Biochemist: What is the target?

Structural biologist: A 2Fe-2S ferredoxin-type domain from Pseudomonadota. The site combines a cysteine-rich loop, a neighboring helical stretch and the C-terminal tail.

Biochemist: The target sequence is: MPEVRVKGRDGTEQVLDAAEGTQLMETLRDSGLGVDGTCGGACSCGTCHVYVSAEWSARLPAKSEDEAMMLEALAEYVPLREGSRLSCQIRLEREVSGIVVEVAPAVE

The starting binder, a nanobody, is: EVQLVESGGGLVQAGGSLRLFCAASGFTVDDYLMAWLRQAPGKRREWVALILSNGKPLYADSVKDRFTISRDNAKNTVSLQMNSLKPEDTAIYFCARFHDARKDLWGQGTQVTVSS

Here is the predicted structure of the unmutated complex.
């Protein structure tokens, strides 16, 4: 099972086990880290934003044009970093086991 | 059939106002992130305003305080009120639906032309 190393918004650190081939957003939502799934995984509520560590960010597929645009829109309301991604766009395959992420602030 | 149809574009003088409408069919607009995008001639398509599924609006810096995105769930429409229009707002405006941070439905667009 892929592992996810996550720092929550309150600074709490966890190691989560995920089902292979699922979205990172689903794992974060199910663990109670404040990632809201009201959009059914559609990432339409602004709570799916995470910061991926620099090491792991370099190993992920590039952001789509749509993901990049949505992150640009969020930048006016929440801090972006080099590793900013939308967690619905990260599929947890065996190759990314051990991925390190921090849950970003929610859009208020 | 699932579709979006934009309307309300036209020619307007600088400093004027227009209201764009986006009629959705085959799905409910409050279940998705809905957006207005625009494309000026020779330029890349850019985002203008988003409305999140929870109703929170987000605006591009260039239109903040001038444009207002809103949603009418009873009519299943999204609208864009555009005030204090400038010649640089001239573009084709598109309504779009986003699912999983990907644009998966958009209309044919409506032309807005702002004359100086």
């Amino acid at each position: 099972m892929p592992e996810v190393r996550v720092k929550g918004r309150d600074g709490t650190e966890q190691v989560l086990d995920a089902a292979e081939g699922t979205q990172l957003m689903e794992t974060l939502r199910d663990s109670g880290l404040g990632v809201d799934g009201t959009c059914g995984g559609a990432c339409s509520c602004g709570t799916c934003h995470v910061y991926v560590s620099a090491e792991w960010s370099a190993r992920l597929p590039a952001k789509s044009e749509d993901e990049a645009m949505m992150l640009e829109a969020l930048a006016e309301y929440v801090p972006l970093r080099e590793g900013s991604r939308l967690s619905c766009q990260i599929r947890l395959e065996r190759e990314v086991s051990g991925i390190v992420v921090e849950v970003a602030p929610a859009v208020e | 059939e699932v579709q979006l149809v934009e309307s309300g574009g036209g020619l307007v003088q600088a400093g004027g106002s227009l209201r764009l409408f986006c009629a959705a069919s085959g799905f409910t607009v409050d279940d998705y992130l809905m957006a207005w995008l625009r494309q000026a001639p020779g330029k890349r398509r850019e985002w203008v305003a988003l409305i999140l599924s929870n109703g929170k609006p987000l605006y591009a810096d260039s239109v903040k305080d001038r444009f207002t995105i809103s949603r009418d769930n009873a009519k299943n429409t999204v609208s864009l009120q555009m005030n204090s229009l400038k010649p640089e707002d001239t573009a084709i405006y598109f309504c779009a639906r986003f699912h999983d941070a990907r644009k998966d439905l958009w209309g044919q667009g409506t032309q807005v032309t702002v004359s100086s």

How should I read the results?

Structural biologist: All structures and effects on binding come from a prediction model, not from laboratory measurement. Numbering is sequential along each chain, with no antibody scheme. Replacements are in the binder, and the residues they touch are the target's. Each variant is built on and compared with the reference, the best design so far.

Biochemist: What does S to R at position 53 do?

Structural biologist: In CDR2, S53 lies against S44, with a hydrogen bond between their backbones. The replacement is predicted to be neutral, so the reference stands. Arginine keeps that bond and reaches C39 and the T38 backbone, apparently without net benefit.

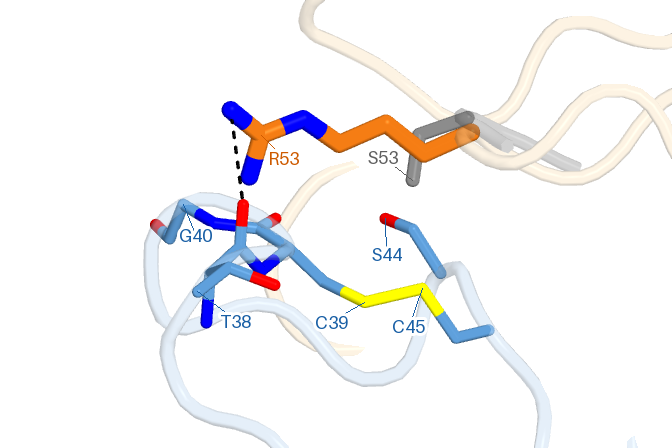
S to R at position 53 near T38, C39 and S44, with the old side chain gray, the new one orange and target residues blue. Only one of the repeated predictions is pictured each time, with dashes for its possible hydrogen bonds; a bond that most other predictions lack is treated as absent in the text.

Biochemist: And L to A at position 58?

Structural biologist: L58, also in CDR2, rests on Y77. This variant scores above the reference and replaces it. Alanine sits against A73, binder Y59 gains a backbone hydrogen bond to E76, and binder D61 no longer lies near that like charge. A smaller side chain probably lets the binder settle better against the helix.

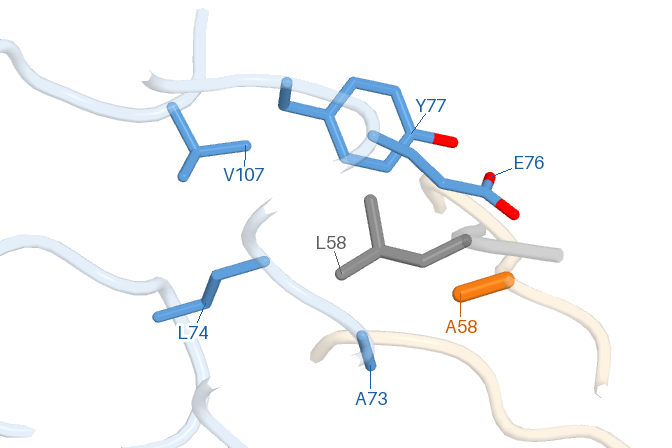
L to A at position 58, beside A73, E76 and Y77.

Biochemist: What about L to I at position 33, H to D at position 99 and K to I at position 103?

Structural biologist: L33 in CDR1 touches S44 and M70. In CDR3, H99 meets G41, while K103 holds D66 by a salt bridge and a backbone hydrogen bond. The combination is predicted to be beneficial and is carried forward. I33 keeps both contacts, D99 grazes A42, and I103 lies against D66, retaining the backbone bond. Binder R45 now supplies a salt bridge to D66, perhaps making the lysine dispensable, but no single replacement can take credit.

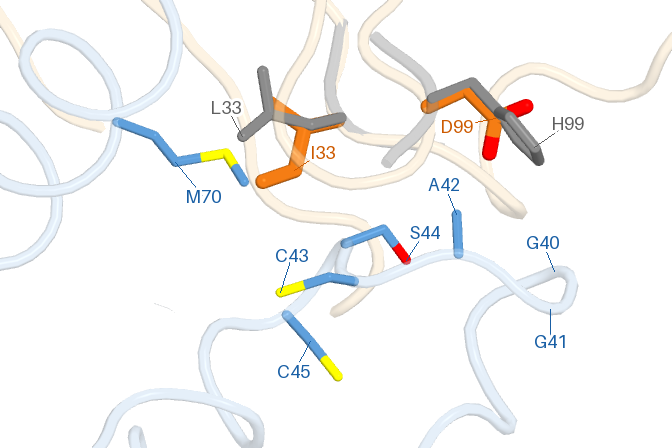
L to I at position 33 and H to D at position 99, near G41, A42, S44 and M70.

Biochemist: Take L to V at position 52, A to Y at position 58 and R to Y at position 102.

Structural biologist: L52 contacts L74, A58 contacts A73, and R102 hydrogen-bonds to Q89. The variant scores far below the reference and binds in a different modelled pose. V52 meets A73, Y58 covers M69, E72 and A73, and Y102 lands on T47. Bulk at 58 may displace the binder, though the other replacements could contribute.

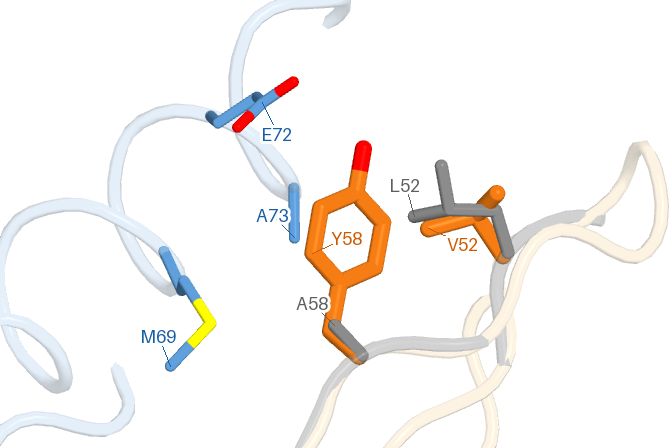
A to Y at position 58 and L to V at position 52, near M69, E72 and A73, with the old binder overlaid on the new pose.

Biochemist: How does N to R at position 54 fare?

Structural biologist: N54 only brushes V107. The prediction is neutral, and asparagine stays. Arginine makes just as little contact, suggesting a peripheral position.

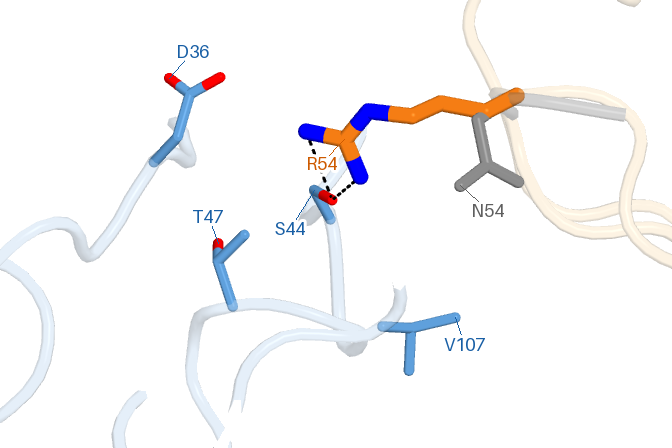
N to R at position 54, near S44 and V107.

Biochemist: Consider Y to I at position 32 with L to Y at position 52.

Structural biologist: Y32 skims G40 and S44, and L52 rests on L74. The pair is predicted to be deleterious. I32 remains marginal, while Y52 touches L74 and Y77 and hydrogen-bonds to the L74 backbone. However, binder L50 loses A73, and binder R45 and F98 lose D66. The larger ring may disturb the fit nearby.

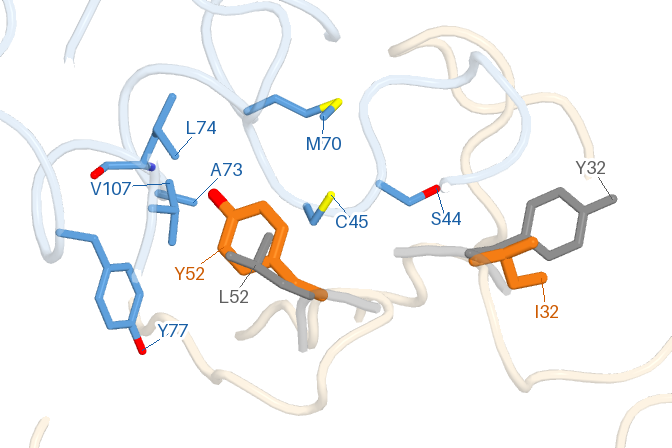
L to Y at position 52 and Y to I at position 32, near S44, L74 and Y77.

Biochemist: What follows from D to Y at position 31 and S to D at position 53?

Structural biologist: D31 hardly reaches C39, G40 and S44, whereas S53 hydrogen-bonds to the backbone and side chain of S44. Scoring above the reference, this variant takes its place. Y31 lies on C39 and bonds to T38 through its own backbone, D53 hydrogen-bonds to S44, and binder Y32 gains A42. Fuller coverage of the loop plausibly explains the joint gain.

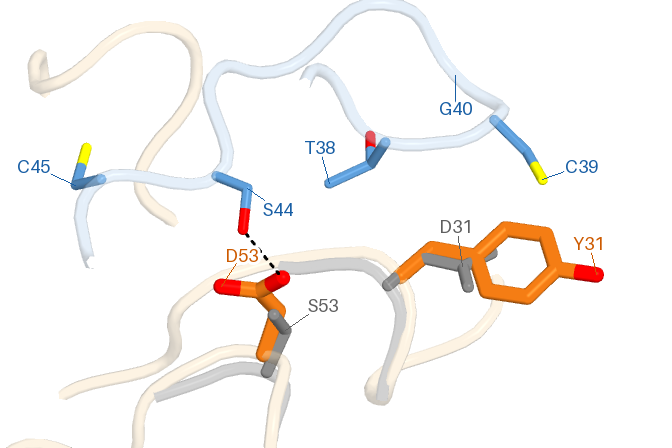
S to D at position 53 and D to Y at position 31, beside T38, C39 and S44.

Biochemist: Now D to F at position 53, K to S at position 56 and R to A at position 102?

Structural biologist: D53 bonds to S44, K56 stretches across Y77, V107 and E108, and R102 bonds to Q89. The variant scores below the reference. F53 touches S44 without a hydrogen bond, S56 reaches only Y77, and A102 loses Q89. Any of these losses could be responsible.

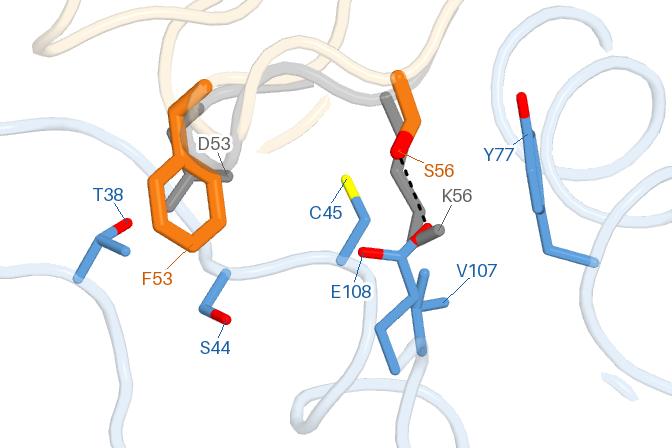
K to S at position 56 and D to F at position 53, near S44, Y77, V107 and E108.

Biochemist: And I to L at position 33, D to H at position 53 and P to Y at position 57?

Structural biologist: I33 touches C45 and M70, D53 bonds to S44, and the P57 backbone bonds to Y77. Together they are predicted to be strongly deleterious. Y57 preserves its bond, but L33 loses C45 and H53 loses the hydrogen bond. A looser hold on the loop is one possible cause, and losing proline's rigidity is another.

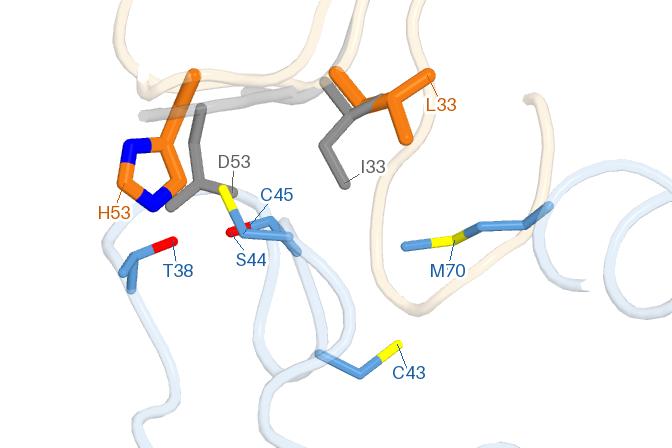
D to H at position 53 and I to L at position 33, near S44, C45 and M70.

Biochemist: What happens with D to S at position 99 and I to S at position 103?

Structural biologist: D99 contacts A42, and I103 lies on D66 with a backbone hydrogen bond. This scores level with the reference and is not adopted. S99 barely reaches A42, while S103 keeps the backbone bond and adds a side-chain one. Lysine, isoleucine and serine all make that backbone bond, which may explain the tolerance.

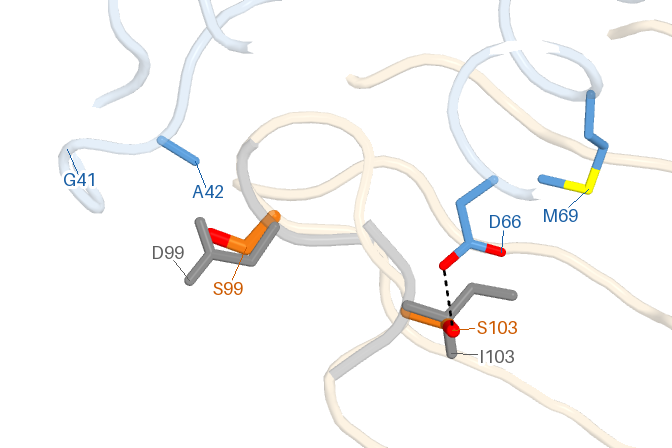
I to S at position 103 and D to S at position 99, near A42 and D66.

Biochemist: How about Y to E at position 59 with R to P at position 102?

Structural biologist: The Y59 backbone bonds to E76, and R102 bonds to Q89. The result scores far below the reference. E59 loses its bond and puts negative charge beside E76. P102 scarcely touches Q89, and binder D100 loses its backbone bond there too. Charge repulsion and a proline-constrained CDR3 are both plausible causes.

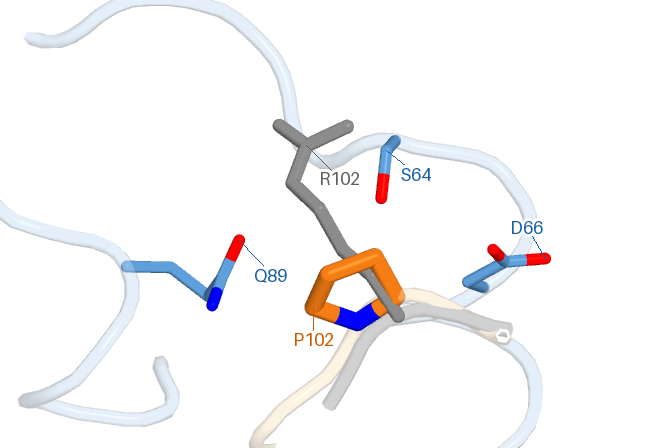
R to P at position 102, near D66 and Q89.

Biochemist: Take L to I at position 50 and F to Y at position 98.

Structural biologist: L50 touches M70 and A73, and F98 in CDR3 covers M69 and M70. The pair is predicted to be beneficial and becomes the reference. I50 keeps only A73. Y98 lies against D66 and M70 and hydrogen-bonds to the D66 backbone. Its hydroxyl probably adds an anchor while the ring stays on methionine, though its share is not isolated.

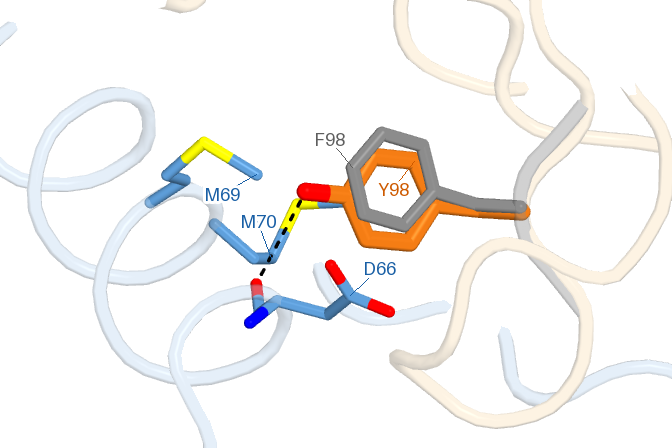
F to Y at position 98, beside D66, M69 and M70.

Biochemist: What of Y to N at position 59 with Y to R at position 98?

Structural biologist: Y59 bonds to E76 through its backbone, and Y98 engages D66 and M70. This variant falls far below the reference. Both hydrogen bonds survive, but R98 no longer packs against D66, and binder Y31 and I33 lose loop contacts. The disturbance seems to spread beyond the replaced positions.

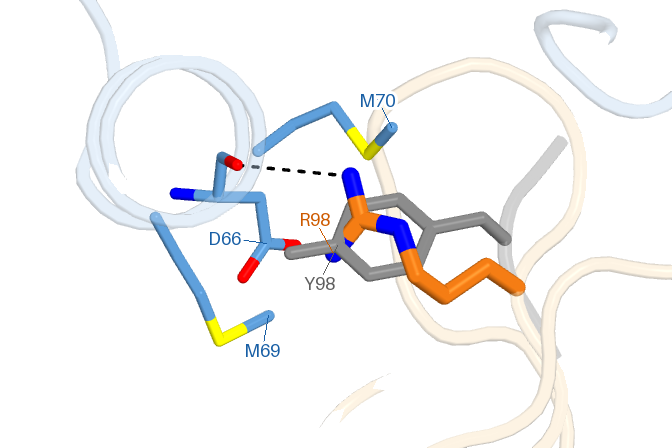
Y to R at position 98, near D66 and M70.

Biochemist: And Y to R at position 98 alone?

Structural biologist: From the same contacts with D66 and M70, the prediction is strongly deleterious, so this replacement suffices for a large drop. Arginine still bonds to the D66 backbone, but binder Y31 and D53 lose T38. A flexible, charged chain probably cannot substitute for a ring against methionine.

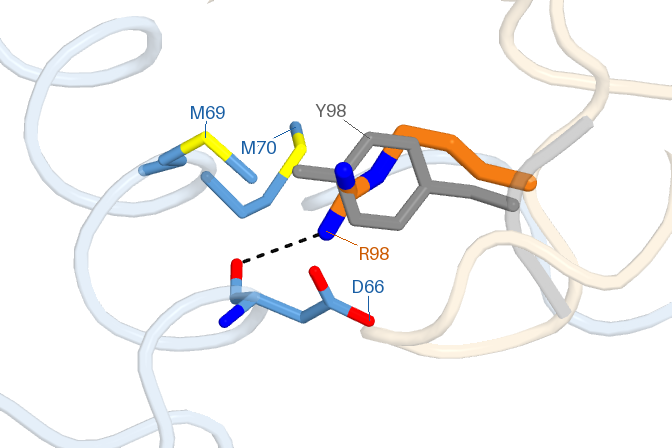
Y to R at position 98, with D66, M69 and M70.

Biochemist: Consider Y to G at position 31 and A to M at position 101.

Structural biologist: Y31 covers C39 and G40 and bonds to T38, while A101 touches L86 and Q89. The variant scores below the reference. G31 gives up those contacts, and binder D53 loses its bond to S44. M101 reaches M70, L86 and C88, which apparently does not compensate and may itself crowd the site.

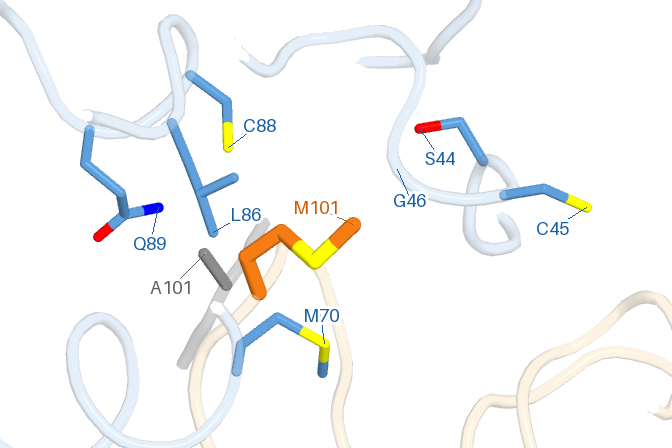
A to M at position 101, near M70, L86, C88 and Q89.

Biochemist: What about P to F at position 57 with Y to R at position 98?

Structural biologist: The P57 backbone bonds to Y77, and Y98 holds D66 and M70. This pair is predicted to be severely deleterious. The model cannot place the binder reliably, so contacts offer no explanation. Since R98 alone causes a large drop, phenylalanine cannot be judged.

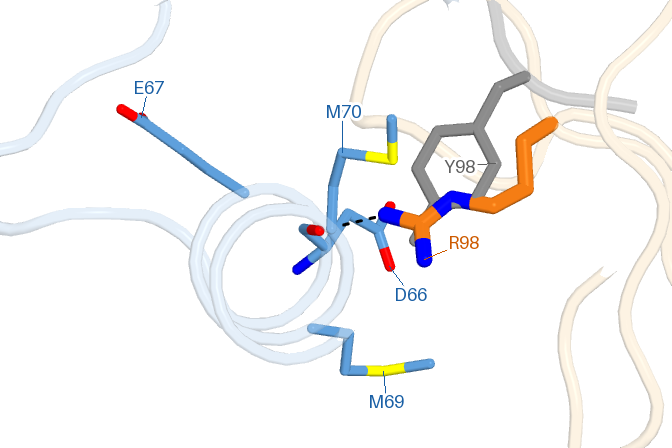
Y to R at position 98, near D66, M69 and M70.

Biochemist: Now L to E at position 52, P to Y at position 57 and D to S at position 99?

Structural biologist: L52 sits against L74 and V107, P57 bonds to Y77, and D99 grazes A42. The variant scores far below the reference. Y57 keeps its bond and S99 stays marginal, but E52 abandons both hydrophobic partners, and binder Y31 loses T38 and C39. A carboxylate likely suits that nonpolar patch poorly, though Y57 may also contribute.

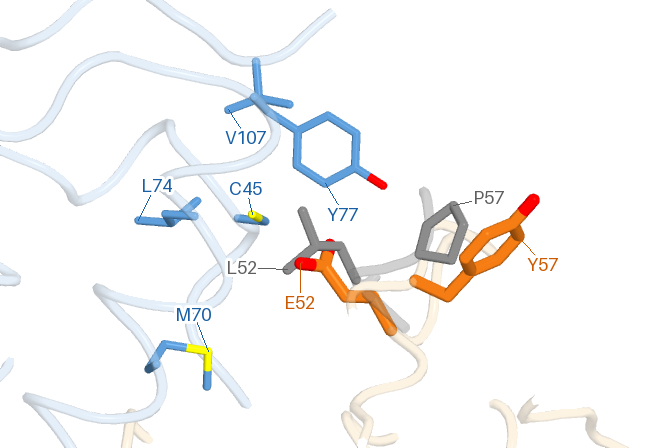
L to E at position 52 and P to Y at position 57, near L74, Y77 and V107.

Biochemist: And Y to W at position 31?

Structural biologist: Y31 lies over C39 and G40, its backbone bonded to T38. The replacement is predicted to be neutral, and tyrosine stays. Tryptophan reproduces those contacts, suggesting either ring serves.

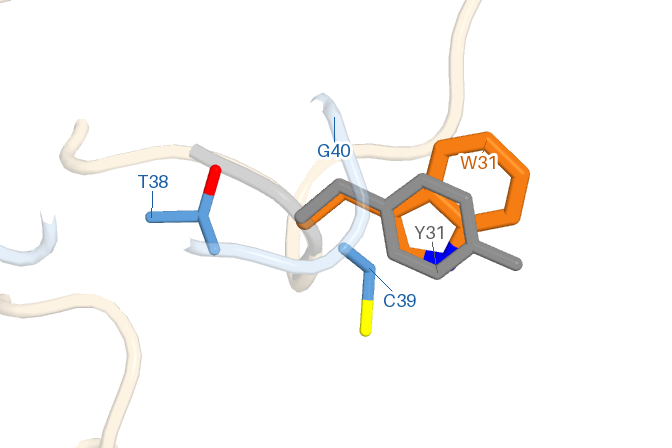
Y to W at position 31, beside T38, C39 and G40.

Biochemist: Which design is best overall?

Structural biologist: The reference carrying Y31, I33, I50, D53, A58, Y98, D99 and I103. It scores far above the start, with a confidently predicted interface.

Its sequence is: EVQLVESGGGLVQAGGSLRLFCAASGFTVDYYIMAWLRQAPGKRREWVAIILDNGKPAYADSVKDRFTISRDNAKNTVSLQMNSLKPEDTAIYFCARYDDARIDLWGQGTQVTVSS

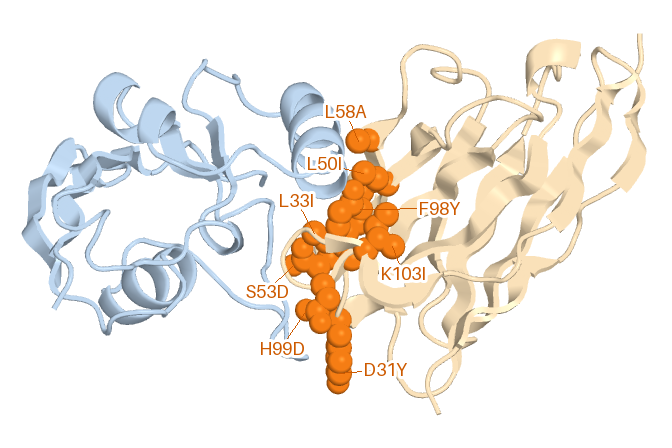
The final complex, with the target pale blue, the binder pale orange and side chains differing from the start as orange spheres.

Biochemist: So what does this target want from a binder?

Structural biologist: Along the target's helices, the predictions favor tyrosine at binder position 98 against D66 and M70, a small residue at 58 facing A73, and leucine at 52 on L74. At its cysteine-rich loop, they favor an aromatic at 31, isoleucine at 33 and a hydrogen-bonding partner for S44 at 53. Binder K56 reaches the tail, D100 and R102 hold Q89, and the backbone at 57, 59 and 103 bonds to Y77, E76 and D66. Positions 54, 99 and 103 tolerate the side chains tried.

The clearest thing to avoid is arginine at 98. With less certainty, because these come in combinations, the predictions also disfavor bulk at 58, acids at 52 or 59, glycine at 31, and giving up P57 or R102.